User: The target is an SMI1/KNR4 family protein: MNGDRIRVEQTLTAWHRIETWLGEYAPRSHRRLPPPASEEEIRAVERELDLVIPADVRAFYRLHNGTGPDADFEWPTWDGPLPIPEGAWDPEQDPSGYVLPDGGIGPLEKVTYWIDGPAGYGREEEPQQRYLAFVASDPDGFYGLFADCTPGAGYGGLGSYAEADVPTPGSWPSFAAYLTAVADALHDGRGVGTDTDVPGVLHRSLLWDDPRSPSQQDWEPFRG

The starting minibinder is: MRPLEDYPPGQQEKIRKMRAFIAEVRELIAGLSEEEQKRIMKKAHKIFRRSPKGIPYFLKRLR

Co-folded model of the target and the binder:
């Protein structure tokens, strides 16, 4: 319980560093940060999924119900201008919420949908398994990070999930540690750990991508 | 692997295509280290969702 307070403080500090960066360099991502989730929404997710959300993850949802829009990836940035003018917004084409190297934090209503995907795979062998798939690299939740809500020694850690793979706990000791590493990497203009994706800007939004092989023509790396 | 019929009907063709792409990537990288395979697989999922026109270039670099 005392460790919960420290991790919450770490998470809020790391997020403040990220949000400040967004305000300065990626104003679309900053503007699209959602309002807080309600306590009722948080409790409803815990009841529906039969789990206890770790204190640091819960603290983030008390600030924002996710990180924002998670558009399908049909942008024609390879071949020409955007299909809509800058400043005129199509929410289904707005990827501004993908502010983490592993994607974006989903709103609670999507998180309950994503649990039926790859993050829930393997429960037959481990019926006590409780994975909260709260980070996704895509709107359908086919790759991302989960919070390990399984009672026991791994509680509060982060793991990874992917379509056609088995979810794997133990990537990070906590969401607080993950966000701290992201904030450090963001401000340094480098990848987290050995990841070759670095922070950059695409259409006034933060996107992590590989400068040697960018997936988007207009993406520009951030040079810390 | 989650059966296709458990996904919403509008997503099933996209998932079918993603699974075929991921299977091809997995074959191409099978000789690499575990760490490199994880890194490439993460990028493959991202490219499929964010930049599908880049798939031919991504696959060419793996071959």
């Amino acid at each position: 319980m005392n460790g919960d307070r420290i991790r919450v403080e770490q998470t809020l500090t790391a997020w403040h560093r990220i949000e400040t960066w967004l305000g300065e360099y990626a104003p679309r991502s900053h503007r699209r940060l959602p309002p807080p989730a309600s306590e009722e929404e948080i409790r409803a997710v815990e009841r529906e999924l039969d789990l206890v959300i770790p204190a640091d993850v819960r603290a983030f949802y008390r600030l924002h119900n996710g990180t924002g829009p998670d558009a399908d990836f049909e942008w024609p940035t390879w071949d020409g201008p955007l299909p809509i003018p800058e400043g005129a917004w199509d929410p289904e084409q707005d990827p501004s919420g993908y502010v983490l190297p592993d994607g974006g934090i989903g709103p609670l209503e999507k998180v309950t949908y994503w649990i039926d995907g790859p993050a829930g795979y393997g429960r037959e062998e481990e019926p006590q398994q409780r994975y909260l798939a709260f980070v996704a690299s895509d709107p359908d939740g086919f790759y991302g990070l989960f919070a390990d809500c399984t009672p026991g020694a791994g509680y509060g850690g982060l793991g990874s999930y992917a379509e056609a793979d088995v979810p794997t706990p133990g990537s990070w000791p906590s969401f607080a540690a993950y966000l701290t590493a992201v904030a450090d990497a963001l401000h340094d203009g480098r990848g987290v750990g050995t990841d070759t994706d670095v922070p950059g800007v695409l259409h006034r939004s933060l996107l992590w991508d590989d400068p040697r092989s960018p997936s988007q023509q207009d993406w520009e790396p951030f040079r810390g | 692997m989650r059966p296709l019929e458990d996904y919403p009907p509008g997503q099933q063709e996209k998932i079918r295509k993603m699974r075929a792409f991921i299977a091809e990537v997995r074959e191409l990288i099978a000789g690499l280290s575990e760490e490199e395979q994880k890194r490439i697989m993460k990028k493959a999922h991202k490219i499929f969702r964010r930049s599908p026109k880049g798939i031919p270039y991504f696959l060419k670099r793996l071959r």

Where do they meet?

Expert: The binder's first two helices lie across an acidic, loop-rich surface. Target Phe142 and Tyr143 offer aromatic rings, while Asp102, Asp140, Glu163, Asp195 and Asp197 pair with the binder's lysines and arginines. The binder has 63 residues, and every residue discussed with a higher number is the target's. All structures and binding effects here are predictions, not experimental measurements.

User: What does Gly54→Ser do?

Expert: Gly54, in helix 3, has no lasting contact with the target. Computed binding stays about level. Serine finds no partner either, so the starting design remains the current lead.

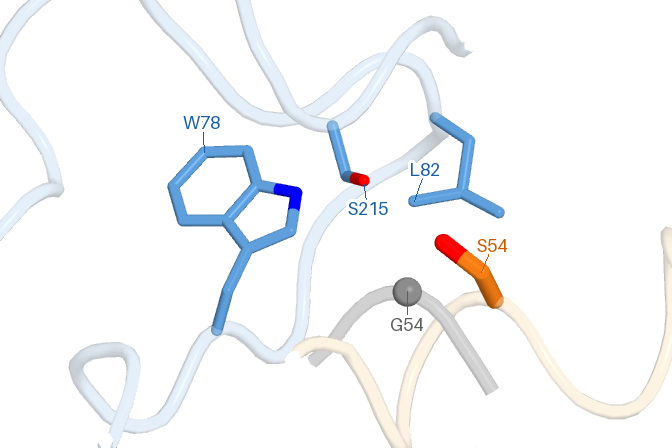
Gly54→Ser near target Trp78, Leu82 and Ser215, with the old residue gray, the new one orange and target residues blue. Dashes in these pictures mark polar contacts in a single prediction; some don't hold up in repeat predictions, and the text doesn't count them.

User: What about Met18→Ile with His45→Tyr?

Expert: Met18 in helix 1 rests against target Phe142 and Glu163. His45 in helix 2 touches Tyr143 and hydrogen-bonds to the Glu163 backbone. This variant is predicted to bind far better and becomes the current lead.

Both new residues keep those contacts, Tyr45 also spreads over Phe142, Ala162 and Glu163, and binder Lys14 gains a salt bridge to Asp140. The larger ring probably covers the aromatic patch better, though neither swap is tested alone.

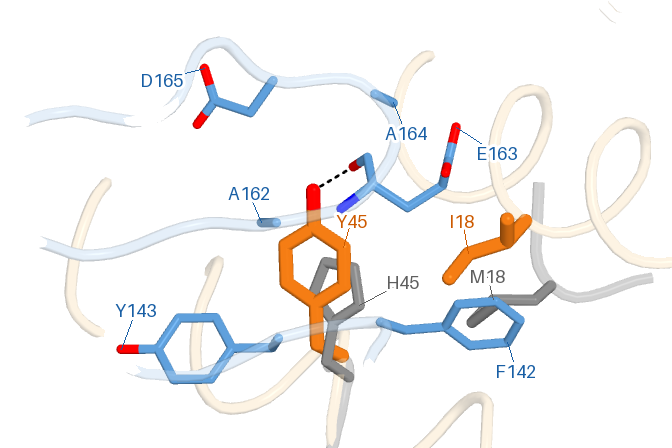
Met18→Ile and His45→Tyr beside target Phe142, Tyr143, Ala162 and Glu163.

User: And Lys14→Ile with Lys42→Arg?

Expert: Lys14 in helix 1 pairs with target Asp140 and touches Phe142. Lys42 in helix 2 bridges Asp102 and Asp195, touches Tyr143 and bonds to the Pro101 backbone. Computed binding goes down sharply, so neither swap is kept. Arg42 preserves those partners, but Ile14 turns to Trp75 and Ile84, and the binder shifts. Losing the Asp140 pairing may matter, though arginine's bulk could contribute.

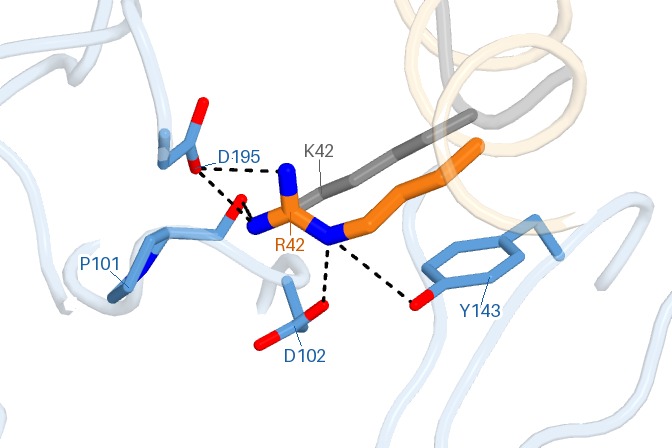
Lys42→Arg among target Pro101, Asp102, Tyr143 and Asp195.

User: How does Lys14→Gly with Arg49→Lys fare?

Expert: Lys14 holds target Asp140 and Phe142, while Arg49 in helix 2 pairs with Asp72 and Asp140 and lies against Asp138. The variant is predicted to bind far worse and is dropped. The binder moves, Gly14 only grazes Trp75 and Phe142, and Lys49 meets Trp75, Asp138 and Phe142 without salt bridges. Both positions release Asp140, a plausible cost, and glycine may also loosen the helix.

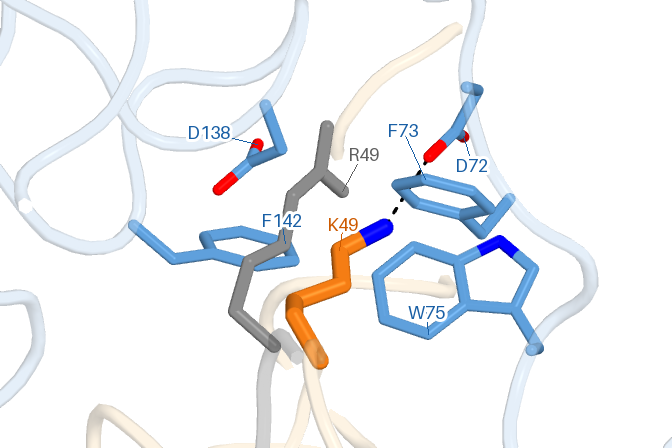
Arg49→Lys near target Asp72, Trp75, Asp138 and Phe142, with the old binder laid onto the new pose.

User: What happens with Ile18→Val and Phe48→Pro?

Expert: Ile18 and helix 2's Phe48 both touch target Phe142, and Ile18 also meets Glu163. The pair is predicted to be harmful and is set aside. Val18 keeps its partners and adds Trp75, which Pro48 also touches, while binder Arg49 loses Asp138 and Asp140 as the pose changes. Proline may distort the helix, but its effect cannot be separated from valine's.

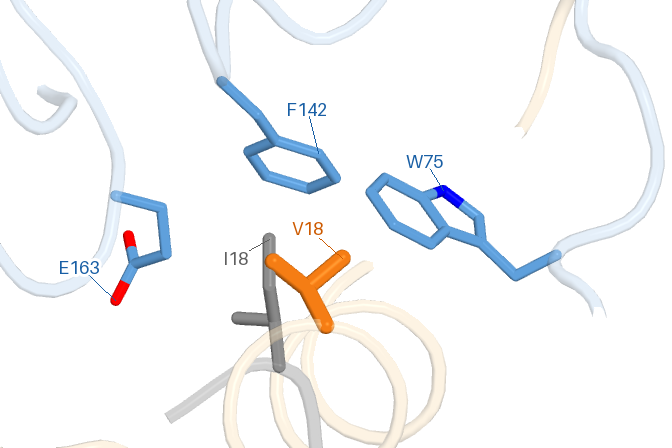
Ile18→Val beside target Trp75, Phe142 and Glu163.

User: And Ile22→Asp with Ser51→Ile?

Expert: Ile22 in helix 1 sits against target Ala164. Ser51, in the loop after helix 2, bonds to the Trp75 and Pro76 backbones. Computed binding goes down, and the current lead stands. Asp22 still touches Ala164, Ile51 moves to Ser215, and binder Arg26 and Tyr45 lose their original backbone bonds. Removing serine's hydroxyl or bringing an acid toward an acidic loop could each be responsible.

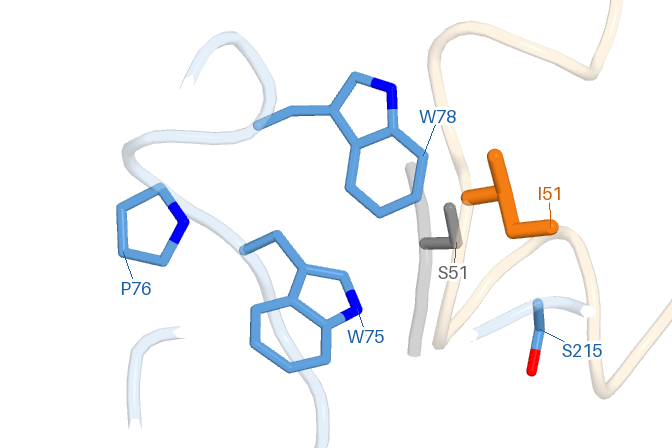
Ser51→Ile with target Trp75, Pro76, Trp78 and Ser215.

User: What does Ile47→Val do?

Expert: Ile47 in helix 2 leans on target Trp78. The swap is predicted to be harmless, but is not carried forward. The shorter valine loses that contact, suggesting it contributes little.

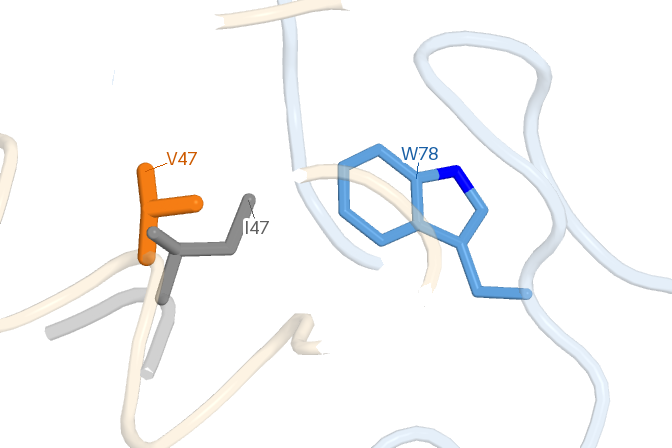
Ile47→Val near target Trp78.

User: What about Arg49→Ile?

Expert: Arg49 forms salt bridges with target Asp72 and Asp140 and touches Asp138. Computed binding goes up, making this the current lead. In a shifted pose, Ile49 nestles against Asp138, Phe142 and Tyr143, while binder Lys46 and Arg50 pair with Asp209. Despite the surrounding acids, this spot seems to suit a branched hydrophobic side chain that fits against the rings.

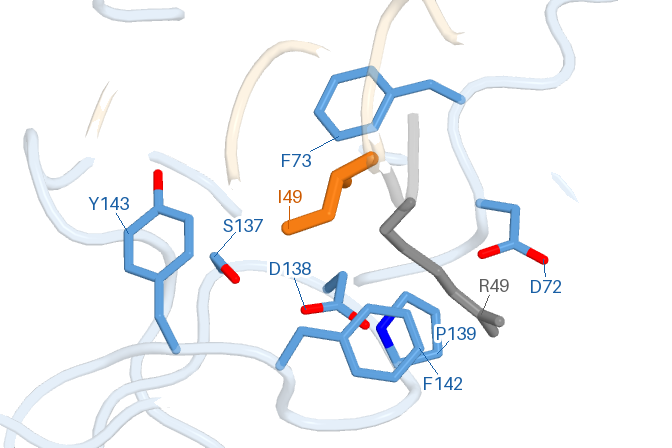
Arg49→Ile among target Asp72, Asp138, Phe142 and Tyr143.

User: How does Arg19→Asn fare?

Expert: Arg19 in helix 1 makes a salt bridge to target Glu163. The variant is predicted to bind worse and is discarded. Asn19 still hydrogen-bonds to Glu163, but the binder shifts and its Tyr7 loses a bond to the same glutamate. A neutral amide apparently cannot replace the charge pairing.

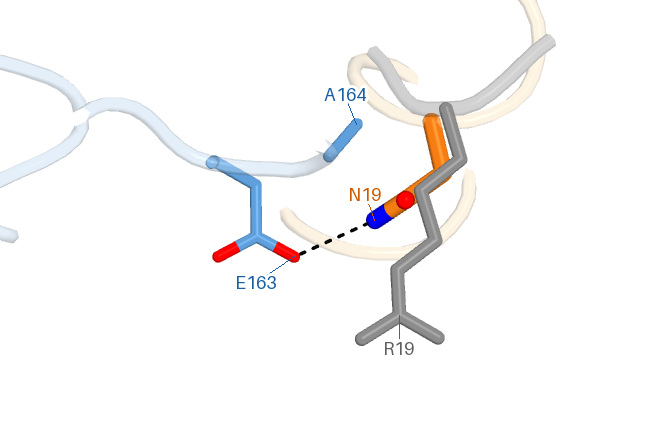
Arg19→Asn beside target Glu163 and Ala164.

User: And Met1→Phe with Arg26→Leu?

Expert: Met1, at the binder's tip, just brushes target Tyr121. Arg26 in helix 1 pairs with Asp165 and bonds to the Ala164 backbone. Together the swaps are predicted to be harmful, so neither stays. Phe1 settles on Ala164, while Leu26 has no regular partner. Losing arginine's polar contacts is a likely cause, though it is not isolated.

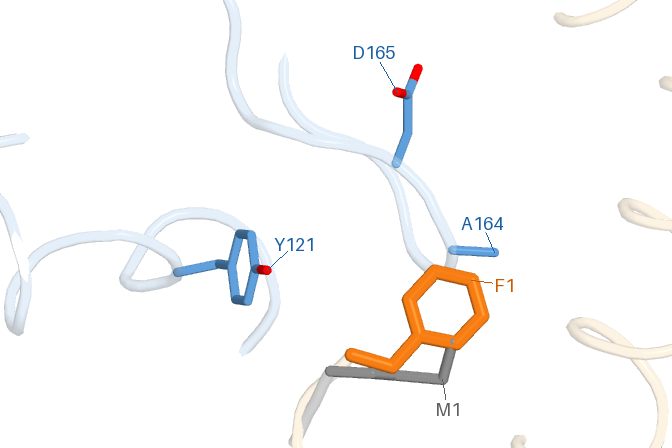
Met1→Phe near target Tyr121, Ala164 and Asp165.

User: What happens with Gln11→Tyr?

Expert: Gln11 in helix 1 hydrogen-bonds to target Asp140. Computed binding is essentially unchanged, and glutamine stays. Tyr11 bonds to the Asp140 backbone and lies against Asp140 and Phe142, which may simply trade one adequate arrangement for another.

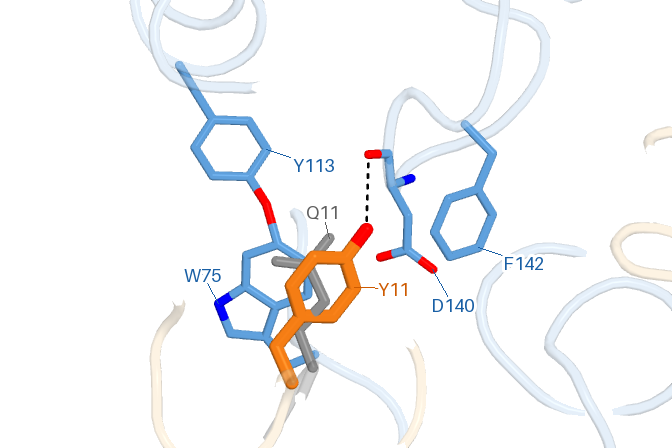
Gln11→Tyr with target Trp75, Tyr113, Asp140 and Phe142.

User: What about Lys46→Phe with Gly54→Lys?

Expert: Lys46 in helix 2 pairs with target Asp197 and Asp209, while Gly54 has no stable partner. The combination is predicted to be helpful and becomes the current lead. Phe46 gives up the salt bridges to rest on Asp102, Ser137 and Tyr143. Lys54 hydrogen-bonds to Ser213 and to the Ser213 and Pro214 backbones. Added aromatic packing, a reach that serine lacks at position 54, or both could explain the gain.

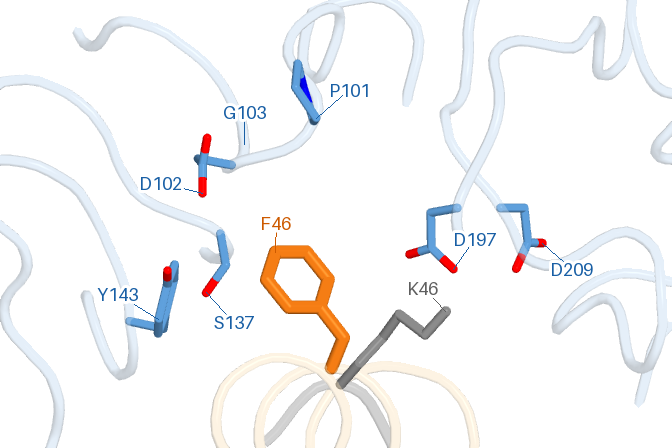
Lys46→Phe among target Asp102, Ser137, Tyr143, Asp197 and Asp209.

User: And Lys42→Ala with Ile49→Val?

Expert: Lys42 engages target Pro101, Asp102, Tyr143 and Asp195, and Ile49 now touches Trp75, Asp138 and Phe142. Computed binding goes down, so the current lead holds. Ala42 loses all those partners, whereas Val49 stays seated against Ser137, Asp138, Phe142 and Tyr143. That points toward the missing lysine, without ruling out a cost from valine.

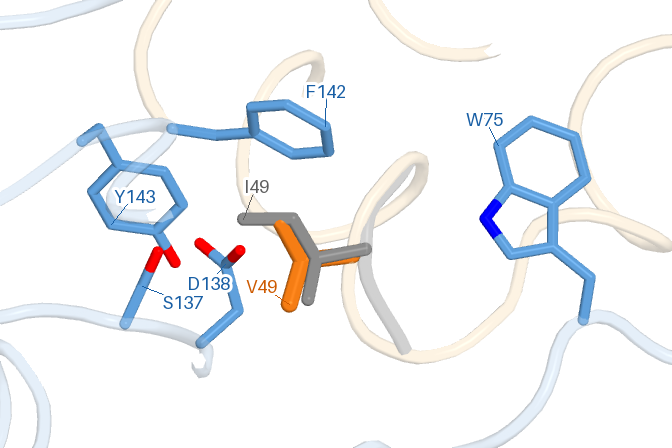
Ile49→Val beside target Trp75, Ser137, Asp138, Phe142 and Tyr143.

User: How does Lys14→Phe with Tyr45→His fare?

Expert: Lys14 contacts target Asp140 and Phe142. Tyr45 covers Tyr143, Ala162 and Glu163 and bonds to the Glu163 backbone. This variant is predicted to bind far worse and is dropped. Phe14 keeps Phe142 but cannot form the salt bridge, His45 loses Glu163, and binder Ile18 leaves Phe142. Lost charge pairing and thinner packing may both contribute.

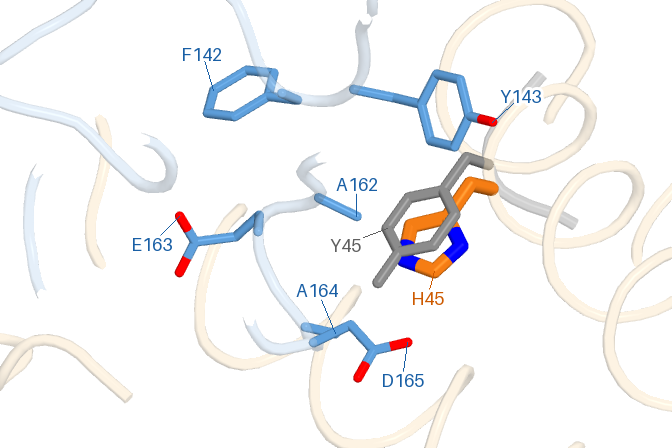
Tyr45→His near target Phe142, Tyr143, Ala162 and Glu163.

User: What about Ile15→Phe with Tyr45→Ile?

Expert: Ile15 in helix 1 touches target Phe142 and Glu163, and Tyr45 lies across Tyr143, Ala162 and Glu163. Computed binding holds roughly steady, and the current lead is retained. Phe15 adds Asp140, while Ile45 rests on Phe142 and Tyr143 without tyrosine's backbone bond. Hydrophobic coverage may matter more at position 45 than that bond, or Phe15 may offset a loss.

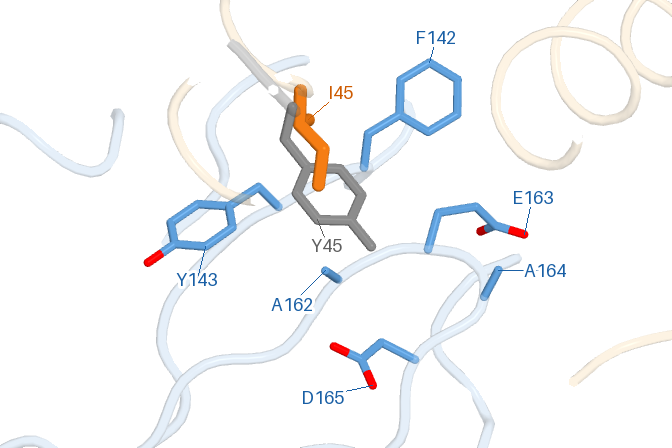
Tyr45→Ile near target Phe142, Tyr143, Ala162 and Glu163.

User: And Gln11→Glu with Phe48→Val?

Expert: Gln11 now only skims target Tyr113 and Asp140, and Phe48 leans on Trp78. The pair is predicted to be harmful and is not kept. Val48 still reaches Trp78, but Glu11 places a negative charge near Asp140. Repulsion is a reasonable explanation, since neutral tyrosine is tolerated there, although the smaller valine may also matter.

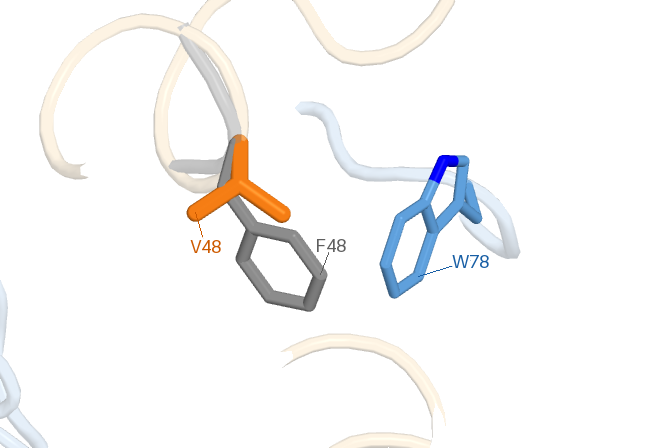
Phe48→Val beside target Trp78.

User: What happens with Met1→Leu and Lys53→Asn?

Expert: Met1 touches target Ala164 and bonds through its own backbone to Tyr121. Lys53 in helix 3 rests against Glu86. The swaps are predicted to be harmless, but are not adopted. Leu1 preserves methionine's contacts, and Asn53 has no persistent partner, so the Glu86 contact looks dispensable.

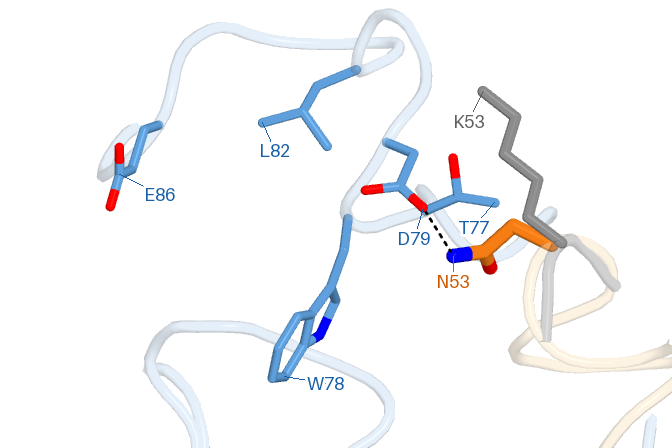
Lys53→Asn near target Trp78, Asp79, Leu82 and Glu86.

User: Which design comes out best overall?

Expert: The one carrying Met18→Ile, His45→Tyr, Lys46→Phe, Arg49→Ile and Gly54→Lys. It is predicted to bind far better than the start, with a confidently modelled interface.

Its sequence is: MRPLEDYPPGQQEKIRKIRAFIAEVRELIAGLSEEEQKRIMKKAYFIFIRSPKKIPYFLKRLR

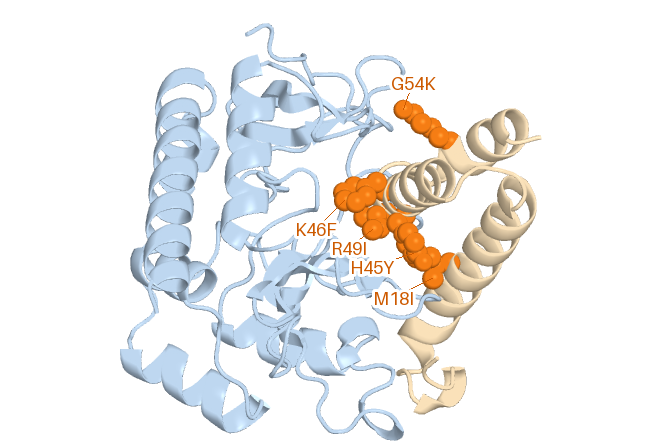
The whole final complex, with the target pale blue, the binder pale orange and side chains that differ from the start as orange spheres.

User: What does this target want from a binder?

Expert: The predictions favor a hydrophobic center ringed by positive charge. Binder Ile15, Ile18, Tyr45, Phe46 and Ile49 cover target Phe142 and Tyr143 with branched or aromatic side chains. Among these, only isoleucine at 49 shows its benefit in a lone swap.

Around them, long basic side chains reach the target's acids: Lys14 to Asp140, Arg19 to Glu163, Arg26 to Asp165, and Lys42 to Asp102 and Asp195. Arg19 has the most direct support, since the others change only in pairs. Binder Lys43, never varied, pairs with Asp197 and Asp210, and Lys54 reaches the Ser213 loop. Positions 1, 47 and 53 look more forgiving.

The predictions argue against stripping the charges at 14, 19, 26 and 42. With the caution that paired swaps require, they also disfavor acids at 11 or 22, histidine at 45, and glycine or proline within the two main contacting helices.